The target is a DUF7669 domain-containing protein from Actinomycetes, possibly a single domain of it.

Target sequence: MTARDDILAAANRLANRSSDRTFTLAEVITDVRRSGRRYAESTIRTHVTSRMCANAPNHHAVTYDDLYSLGDGRYRLNRES

Starting nanobody, numbered sequentially along the chain: QVQLVESGGGLVQAGGSLRLSCTASGYISSFNSLAWYRQAPGKERELVAAIMRRGNTLYADSVKGRFTISRDNTKNTVSLQMDSLKPEDTAVYYCNAIRADSETDDIRRFWGQGTQVTVSS

Co-folded model of the target and the binder:
Amino acid sequence: MTARDDILAAANRLANRSSDRTFTLAEVITDVRRSGRRYAESTIRTHVTSRMCANAPNHHAVTYDDLYSLGDGRYRLNRES
Amino acid sequence: QVQLVESGGGLVQAGGSLRLSCTASGYISSFNSLAWYRQAPGKERELVAAIMRRGNTLYADSVKGRFTISRDNTKNTVSLQMDSLKPEDTAVYYCNAIRADSETDDIRRFWGQGTQVTVSS
């Protein structure tokens, strides 16, 4: 189990509860915490906003294409990259 | 100061094709992503397709296999080829661009004014 795996699980739960299938960083942090995982908030933030975000800012270390930023603080799952 | 101008919308019979185009006033290679959204009457605006600066793409499940997003950096355009159109594809289509300031991480969102696509049965 990695932070990425736990964040993806959280993102899926949040997307399934949202009518537009979007979520915020704050919602991800809360959901991961409820699952009993104790990542630093900064670890979750870096994963959501950079490492896992396909359209993250240019100087961010993008490793995975898991998420897409809508540009207003909301994200969605990028199920097909 | 970025302006996005859509074209290519119109009326088409089901099973037909349309190609939407969006021209930007700046270099499109500078955007972190370019996308097409659509909004049908009474529905929320939804992401249809996106292309990232690195070239990877994203499609909504409802259009996968029928729509193709592409960009031409020399013409400063992003396009959406829409094939096998269905009446449920009827909507106003909006071009969208996201740019993050490399020094401040400020995120700027830019929207076109939209182009109507109507698919008759």

All structures and binding outcomes here are computer predictions, not laboratory measurements.

## Variant 1

What happens when S33G removes a side chain from the binder's CDR1?

Prediction: The modelled interaction gets weaker, so the starting design remains the incumbent. Ser33 hydrogen-bonds to and packs against the target's Asn55 and Tyr68. Glycine cannot supply those side-chain bonds, which may be why the variant has no reliable pose.

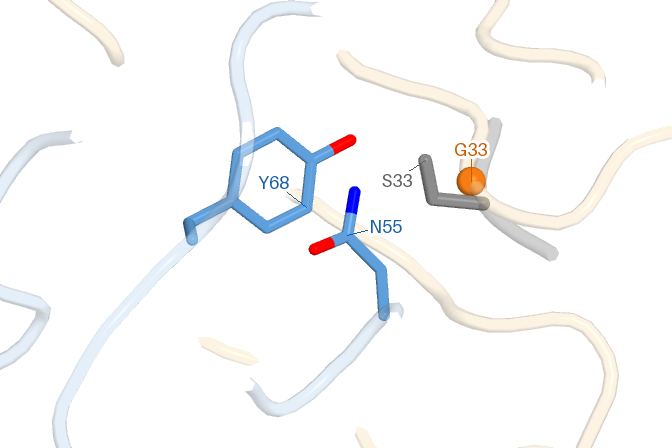
S33G beside target Asn55 and Tyr68, with the old side chain gray, the new one orange and target residues blue. Each close-up shows one of several predicted models, with close polar atoms joined by dashes; some don't hold up in repeat predictions, and the text doesn't count them.

## Variant 2

How does N56T, in CDR2, compare with the starting design?

Prediction: Predicted binding is stronger, and this variant becomes the incumbent. The binder's Asn56 hydrogen-bonds to target Asp65, whereas threonine packs against it. A compact, branched side chain may fit this spot better while keeping a polar group near the acid.

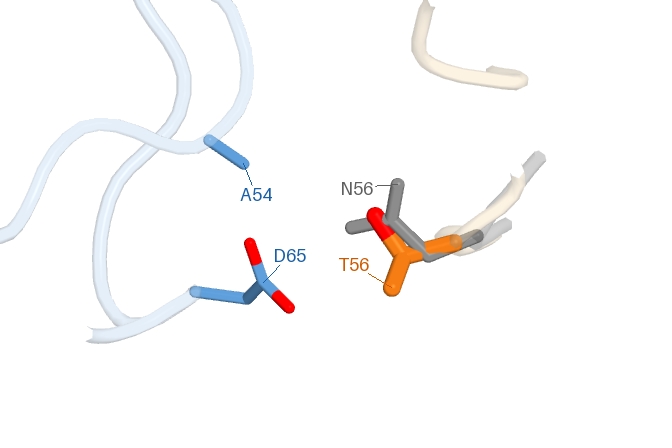
N56T with target Ala54 and Asp65.

## Variant 3

What does A50F, also in CDR2, do to the incumbent?

Prediction: It is predicted to impair binding greatly and is dropped. Ala50 rests against target Tyr68, and with phenylalanine the complex cannot be modelled with confidence. A space that suits a methyl group probably has no room for a ring.

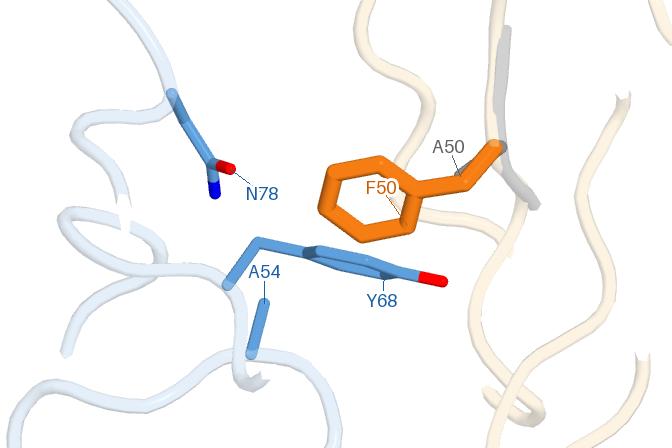
A50F laid onto the earlier pose, with target Ala54, Tyr68 and Asn78.

## Variant 4

How does the design respond to L58I, a swap of isomers in CDR2?

Prediction: Predicted affinity is much lower, so leucine stays. The binder's Leu58 packs against target Tyr68 and Asn78, while isoleucine yields no dependable pose. Both are hydrophobic, so shape is the likely issue: isoleucine branches closer to the backbone.

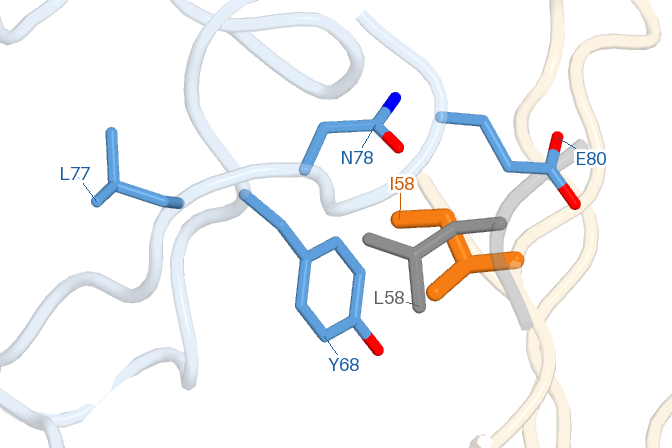
L58I with target Tyr68, Leu77, Asn78 and Glu80.

## Variant 5

What follows when A35F puts an aromatic ring in CDR1?

Prediction: The modelled interaction gets far weaker, and the incumbent stands. Ala35 only grazes target Tyr68, and the phenylalanine variant finds no convincing placement. The ring may crowd the tyrosine or the binder's own neighboring side chains.

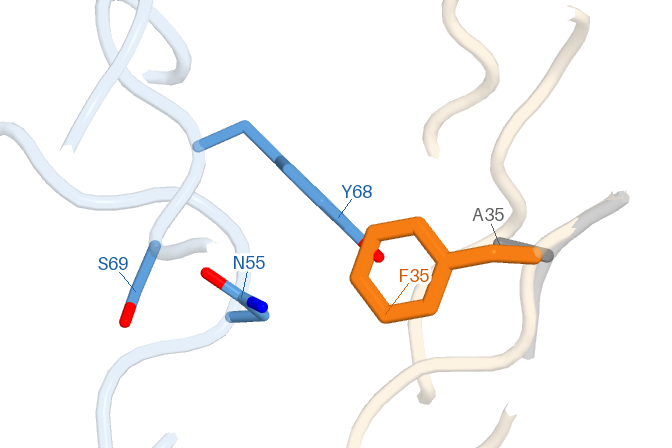
A35F laid onto the earlier pose, with target Asn55, Tyr68 and Ser69.

## Variant 6

What is the effect of S33A, which takes away only a hydroxyl from CDR1?

Prediction: Predicted binding is much weaker, and serine is kept. Alanine cannot reproduce Ser33's hydrogen bonds to target Asn55 and Tyr68, and the pose becomes uncertain. Its methyl may take up scarce room with no polar bond in return.

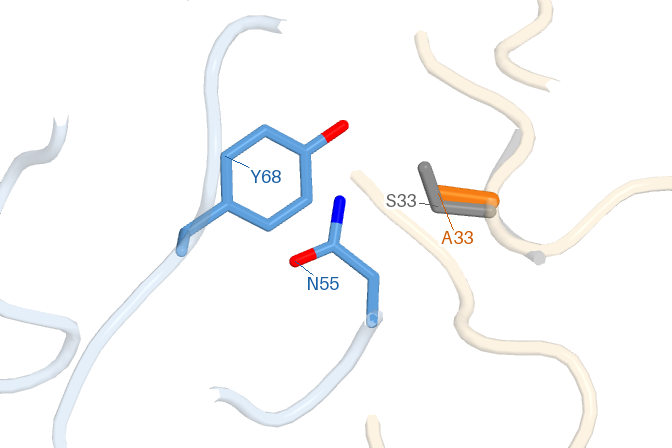
S33A with target Asn55 and Tyr68.

## Variant 7

How does an acid fare at the same position, in S33E?

Prediction: The mutation is predicted to impair binding severely and is discarded. No trustworthy pose emerges. Glutamate can accept hydrogen bonds, but it is probably too long for serine's place against target Asn55 and Tyr68, and burying its charge would be costly.

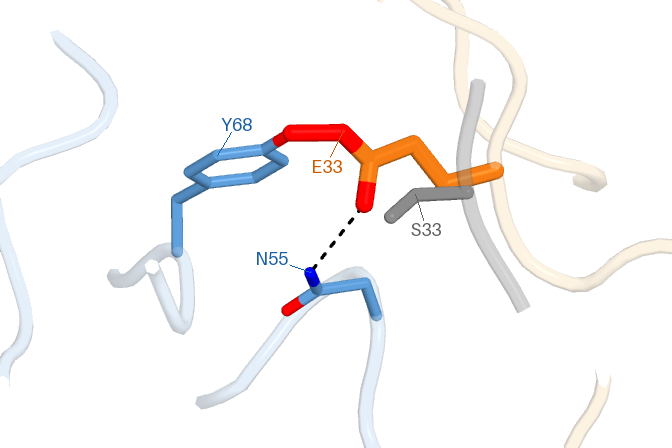
S33E with target Asn55 and Tyr68.

## Variant 8

What happens when R54N makes a CDR2 residue shorter and neutral?

Prediction: Predicted affinity is lower, so arginine stays. The binder's Arg54 packs on target Val62 and forms a salt bridge with Asp65, whereas asparagine makes no lasting contact. Elsewhere, binder Asn32, Arg53 and Ser102 gain hydrogen bonds to target Asn55, Asn58 and His59 respectively, while the latter two binder residues lose some packing. These shifts apparently fail to replace arginine's reach and charge.

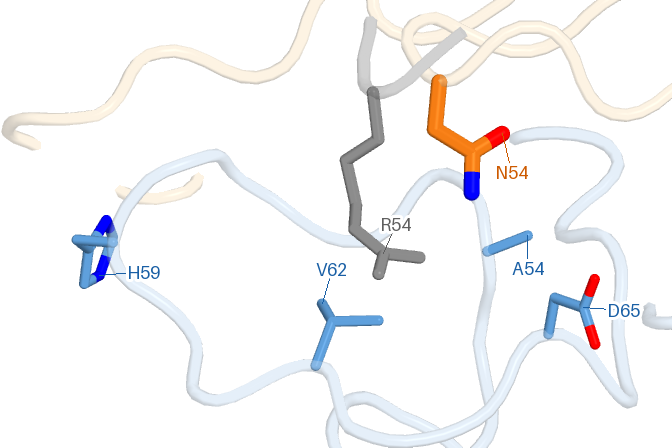
R54N with target Ala54, His59, Val62 and Asp65.

## Variant 9

How does M52Q, a polar substitution of similar length in CDR2, turn out?

Prediction: The modelled interaction gets much weaker, and the mutation is not kept. Met52 lies against target Ala54, Asn55 and Tyr68, and glutamine leaves the binding geometry unresolved. This patch seems to favor a flexible nonpolar chain over an amide that needs hydrogen-bond partners.

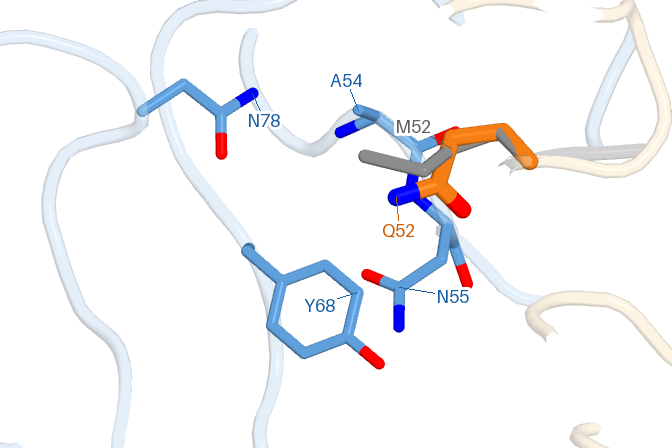
M52Q laid onto the earlier pose, with target Ala54, Asn55, Tyr68 and Asn78.

## Variant 10

What does R109Y do in CDR3?

Prediction: Predicted binding is far weaker, leaving the incumbent in place. Arg109 packs along target Gly71 and Asp72, and tyrosine gives no reliable complex. A flexible, positive side chain plausibly suits this acidic loop better than a rigid, neutral ring.

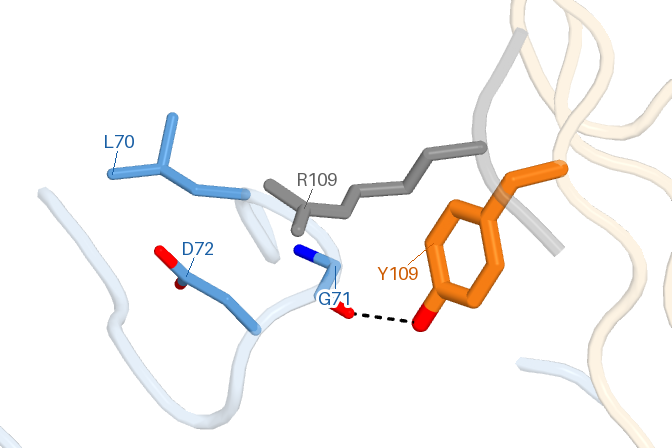
R109Y with target Leu70, Gly71 and Asp72.

## Variant 11

What comes of N96E, at the base of CDR3?

Prediction: Predicted affinity falls sharply, and asparagine is retained. Asn96 makes only glancing contact with target Tyr68, and the glutamate variant cannot be placed with confidence. So light a contact does not explain the loss, though added length and charge may be hard to accommodate.

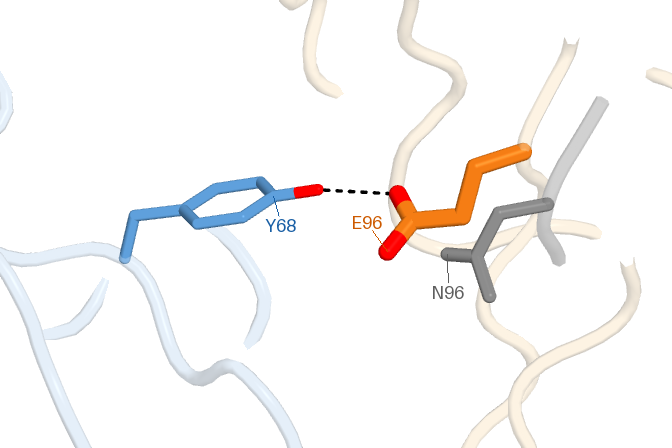
N96E with target Tyr68.

## Variant 12

How does R109F, with a ring but no hydroxyl, compare with the incumbent?

Prediction: It is predicted to impair binding greatly, so arginine stays. Arg109's packing on target Gly71 and Asp72 again gives way to an uncertain pose. Since both aromatics fare poorly, the likely cause is their shared shape or lack of charge.

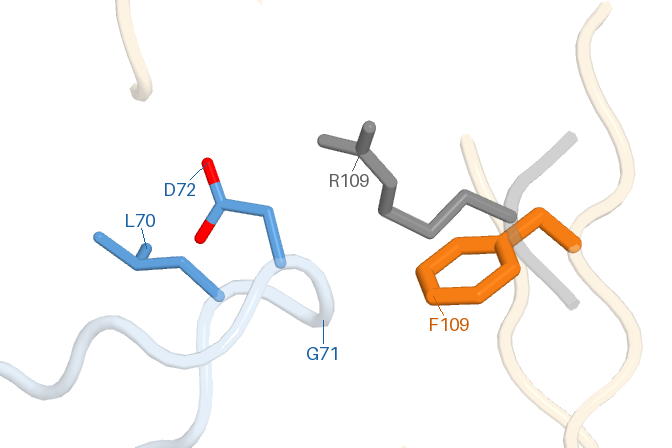
R109F with target Leu70, Gly71 and Asp72.

## Variant 13

What happens with S33T, which keeps the hydroxyl in CDR1 and adds a methyl?

Prediction: The modelled interaction gets far weaker, and the variant is set aside. Threonine could in principle copy serine's hydrogen bonds to target Asn55 and Tyr68, yet no dependable pose results. A hydroxyl alone is not enough, which suggests that space here is very tight.

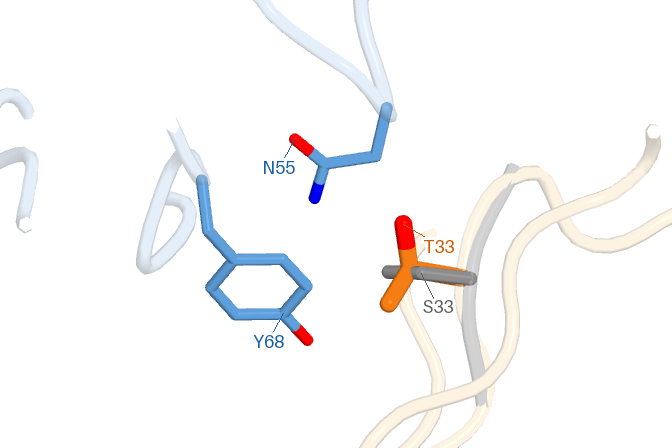
S33T laid onto the earlier pose, with target Asn55 and Tyr68.

## Variant 14

What is the effect of I107W, which enlarges a CDR3 side chain?

Prediction: Predicted binding is much stronger, and the new incumbent carries N56T/I107W. Ile107 merely brushes target Gly71, while tryptophan packs against Pro57, Ser69 and Gly71. Its broad, flat ring suits proline and exposed backbone, and it probably anchors CDR3 by spanning two stretches of the target.

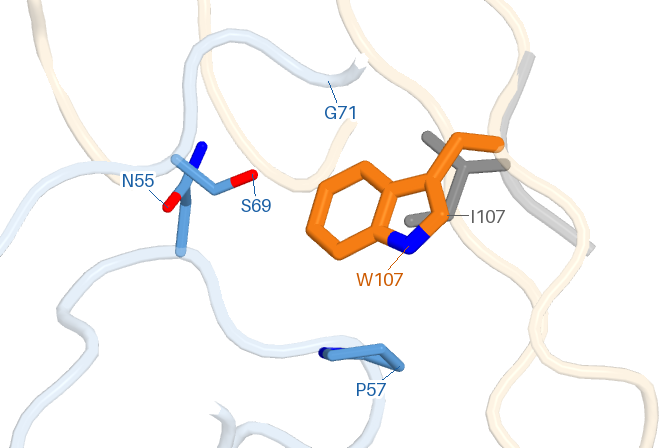
I107W with target Asn55, Pro57, Ser69 and Gly71.

## Variant 15

What does S33G do in CDR1 of the N56T/I107W incumbent?

Prediction: Predicted affinity is far higher, making S33G/N56T/I107W the incumbent. Serine's hydrogen bonds to target Asn55 and Tyr68 disappear, and glycine only skims both residues. Binder Met52 gains packing on target Asn78, while binder Leu47 loses it on Tyr68.

The same mutation weakens predicted binding in the starting design, so context matters. Perhaps, with the interface anchored elsewhere, room to settle is worth more than serine's bonds. That fits the poor showing of larger residues here, although the contacts do not establish the cause.

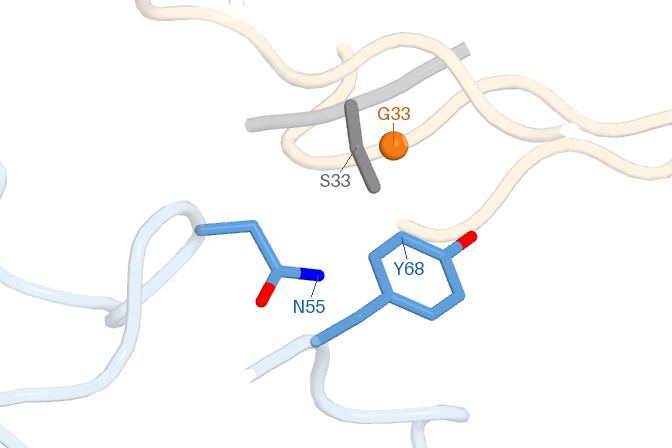
S33G with target Asn55 and Tyr68.

## Variant 16

What does L58I do in CDR2 of the S33G/N56T/I107W incumbent?

Prediction: It is predicted to impair binding greatly, and leucine is kept. The binder's Leu58 packs on target Tyr68, Arg76 and Asn78, but isoleucine misses Arg76. Binder Met52 and Arg54 also lose their packing on target Asn78 and Val62 respectively. An unfavorable approach of binder Asp61 to target Glu80 disappears, evidently without compensating. Leucine's shape seems to matter in both backgrounds.

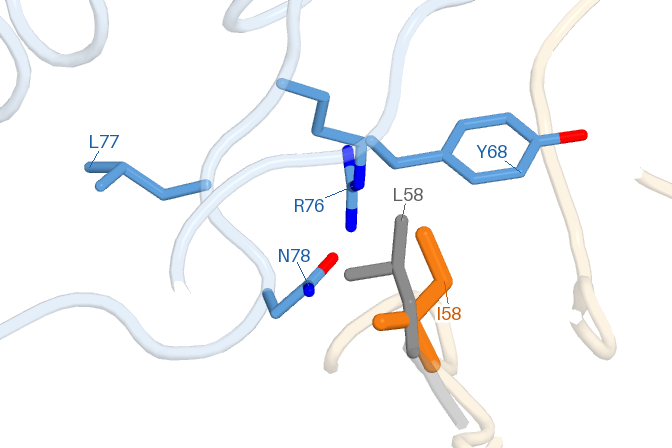
L58I with target Tyr68, Arg76, Leu77 and Asn78.

## Variant 17

How does W107Q, a smaller and polar choice in CDR3, fare?

Prediction: The modelled interaction gets much weaker, so tryptophan stays. In the incumbent, Trp107 covers target Asn55, Pro57, Ser69 and Gly71, whereas glutamine holds no stable contact. Binder Asn32 and Arg53 gain hydrogen bonds to target Asn58, and binder Ile98 picks up Gly71, but Asn32 loses its bond to the backbone of Asn55. These scattered gains appear unable to replace the ring's surface.

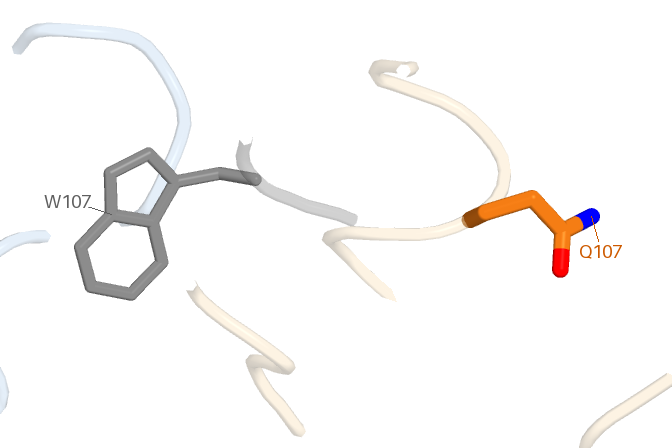
W107Q, with the old binder laid onto the new pose and no target residue close enough to draw.

## What the target wants

The best design overall is S33G/N56T/I107W. Its predicted binding is far stronger than that of the starting nanobody, and its interface is modelled with confidence.

Final sequence: QVQLVESGGGLVQAGGSLRLSCTASGYISSFNGLAWYRQAPGKERELVAAIMRRGTTLYADSVKGRFTISRDNTKNTVSLQMDSLKPEDTAVYYCNAIRADSETDDWRRFWGQGTQVTVSS

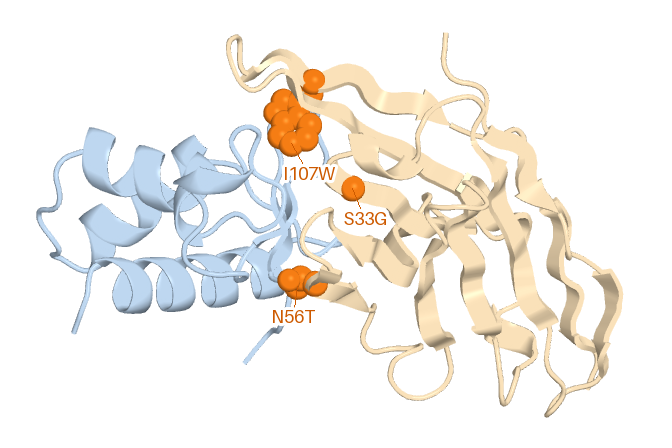
The final complex, with the target pale blue, the binder pale orange and the mutated positions as orange spheres.

The predictions favor a close, mostly nonpolar fit around target Tyr68, supplied by the binder's small Ala50, flexible Met52 and Leu58, which also reaches target Arg76 and Asn78. They favor a broad aromatic at binder position 107, over target Asn55, Pro57, Ser69 and Gly71. Binder Asn32 bonds to the target backbone at Asn55 and Ala56, and binder Leu47, Ile98 and Ala100 add packing, though none of these four is tested by mutation.

Near the target's acids, the predictions favor binder Arg54 for its salt bridge to Asp65, Thr56 for packing and, in the final model, a hydrogen bond to that same aspartate, and Arg109 beside Asp72. Binder position 33 is best kept tiny: serine in the starting design, glycine once Thr56 and Trp107 are both present.

The choices to avoid in the binder, on these predictions, are phenylalanine at 35 or 50, aromatics at 109, glutamine at 52 or 107, asparagine at 54, isoleucine at 58, glutamate at 96, and alanine, threonine or glutamate at 33.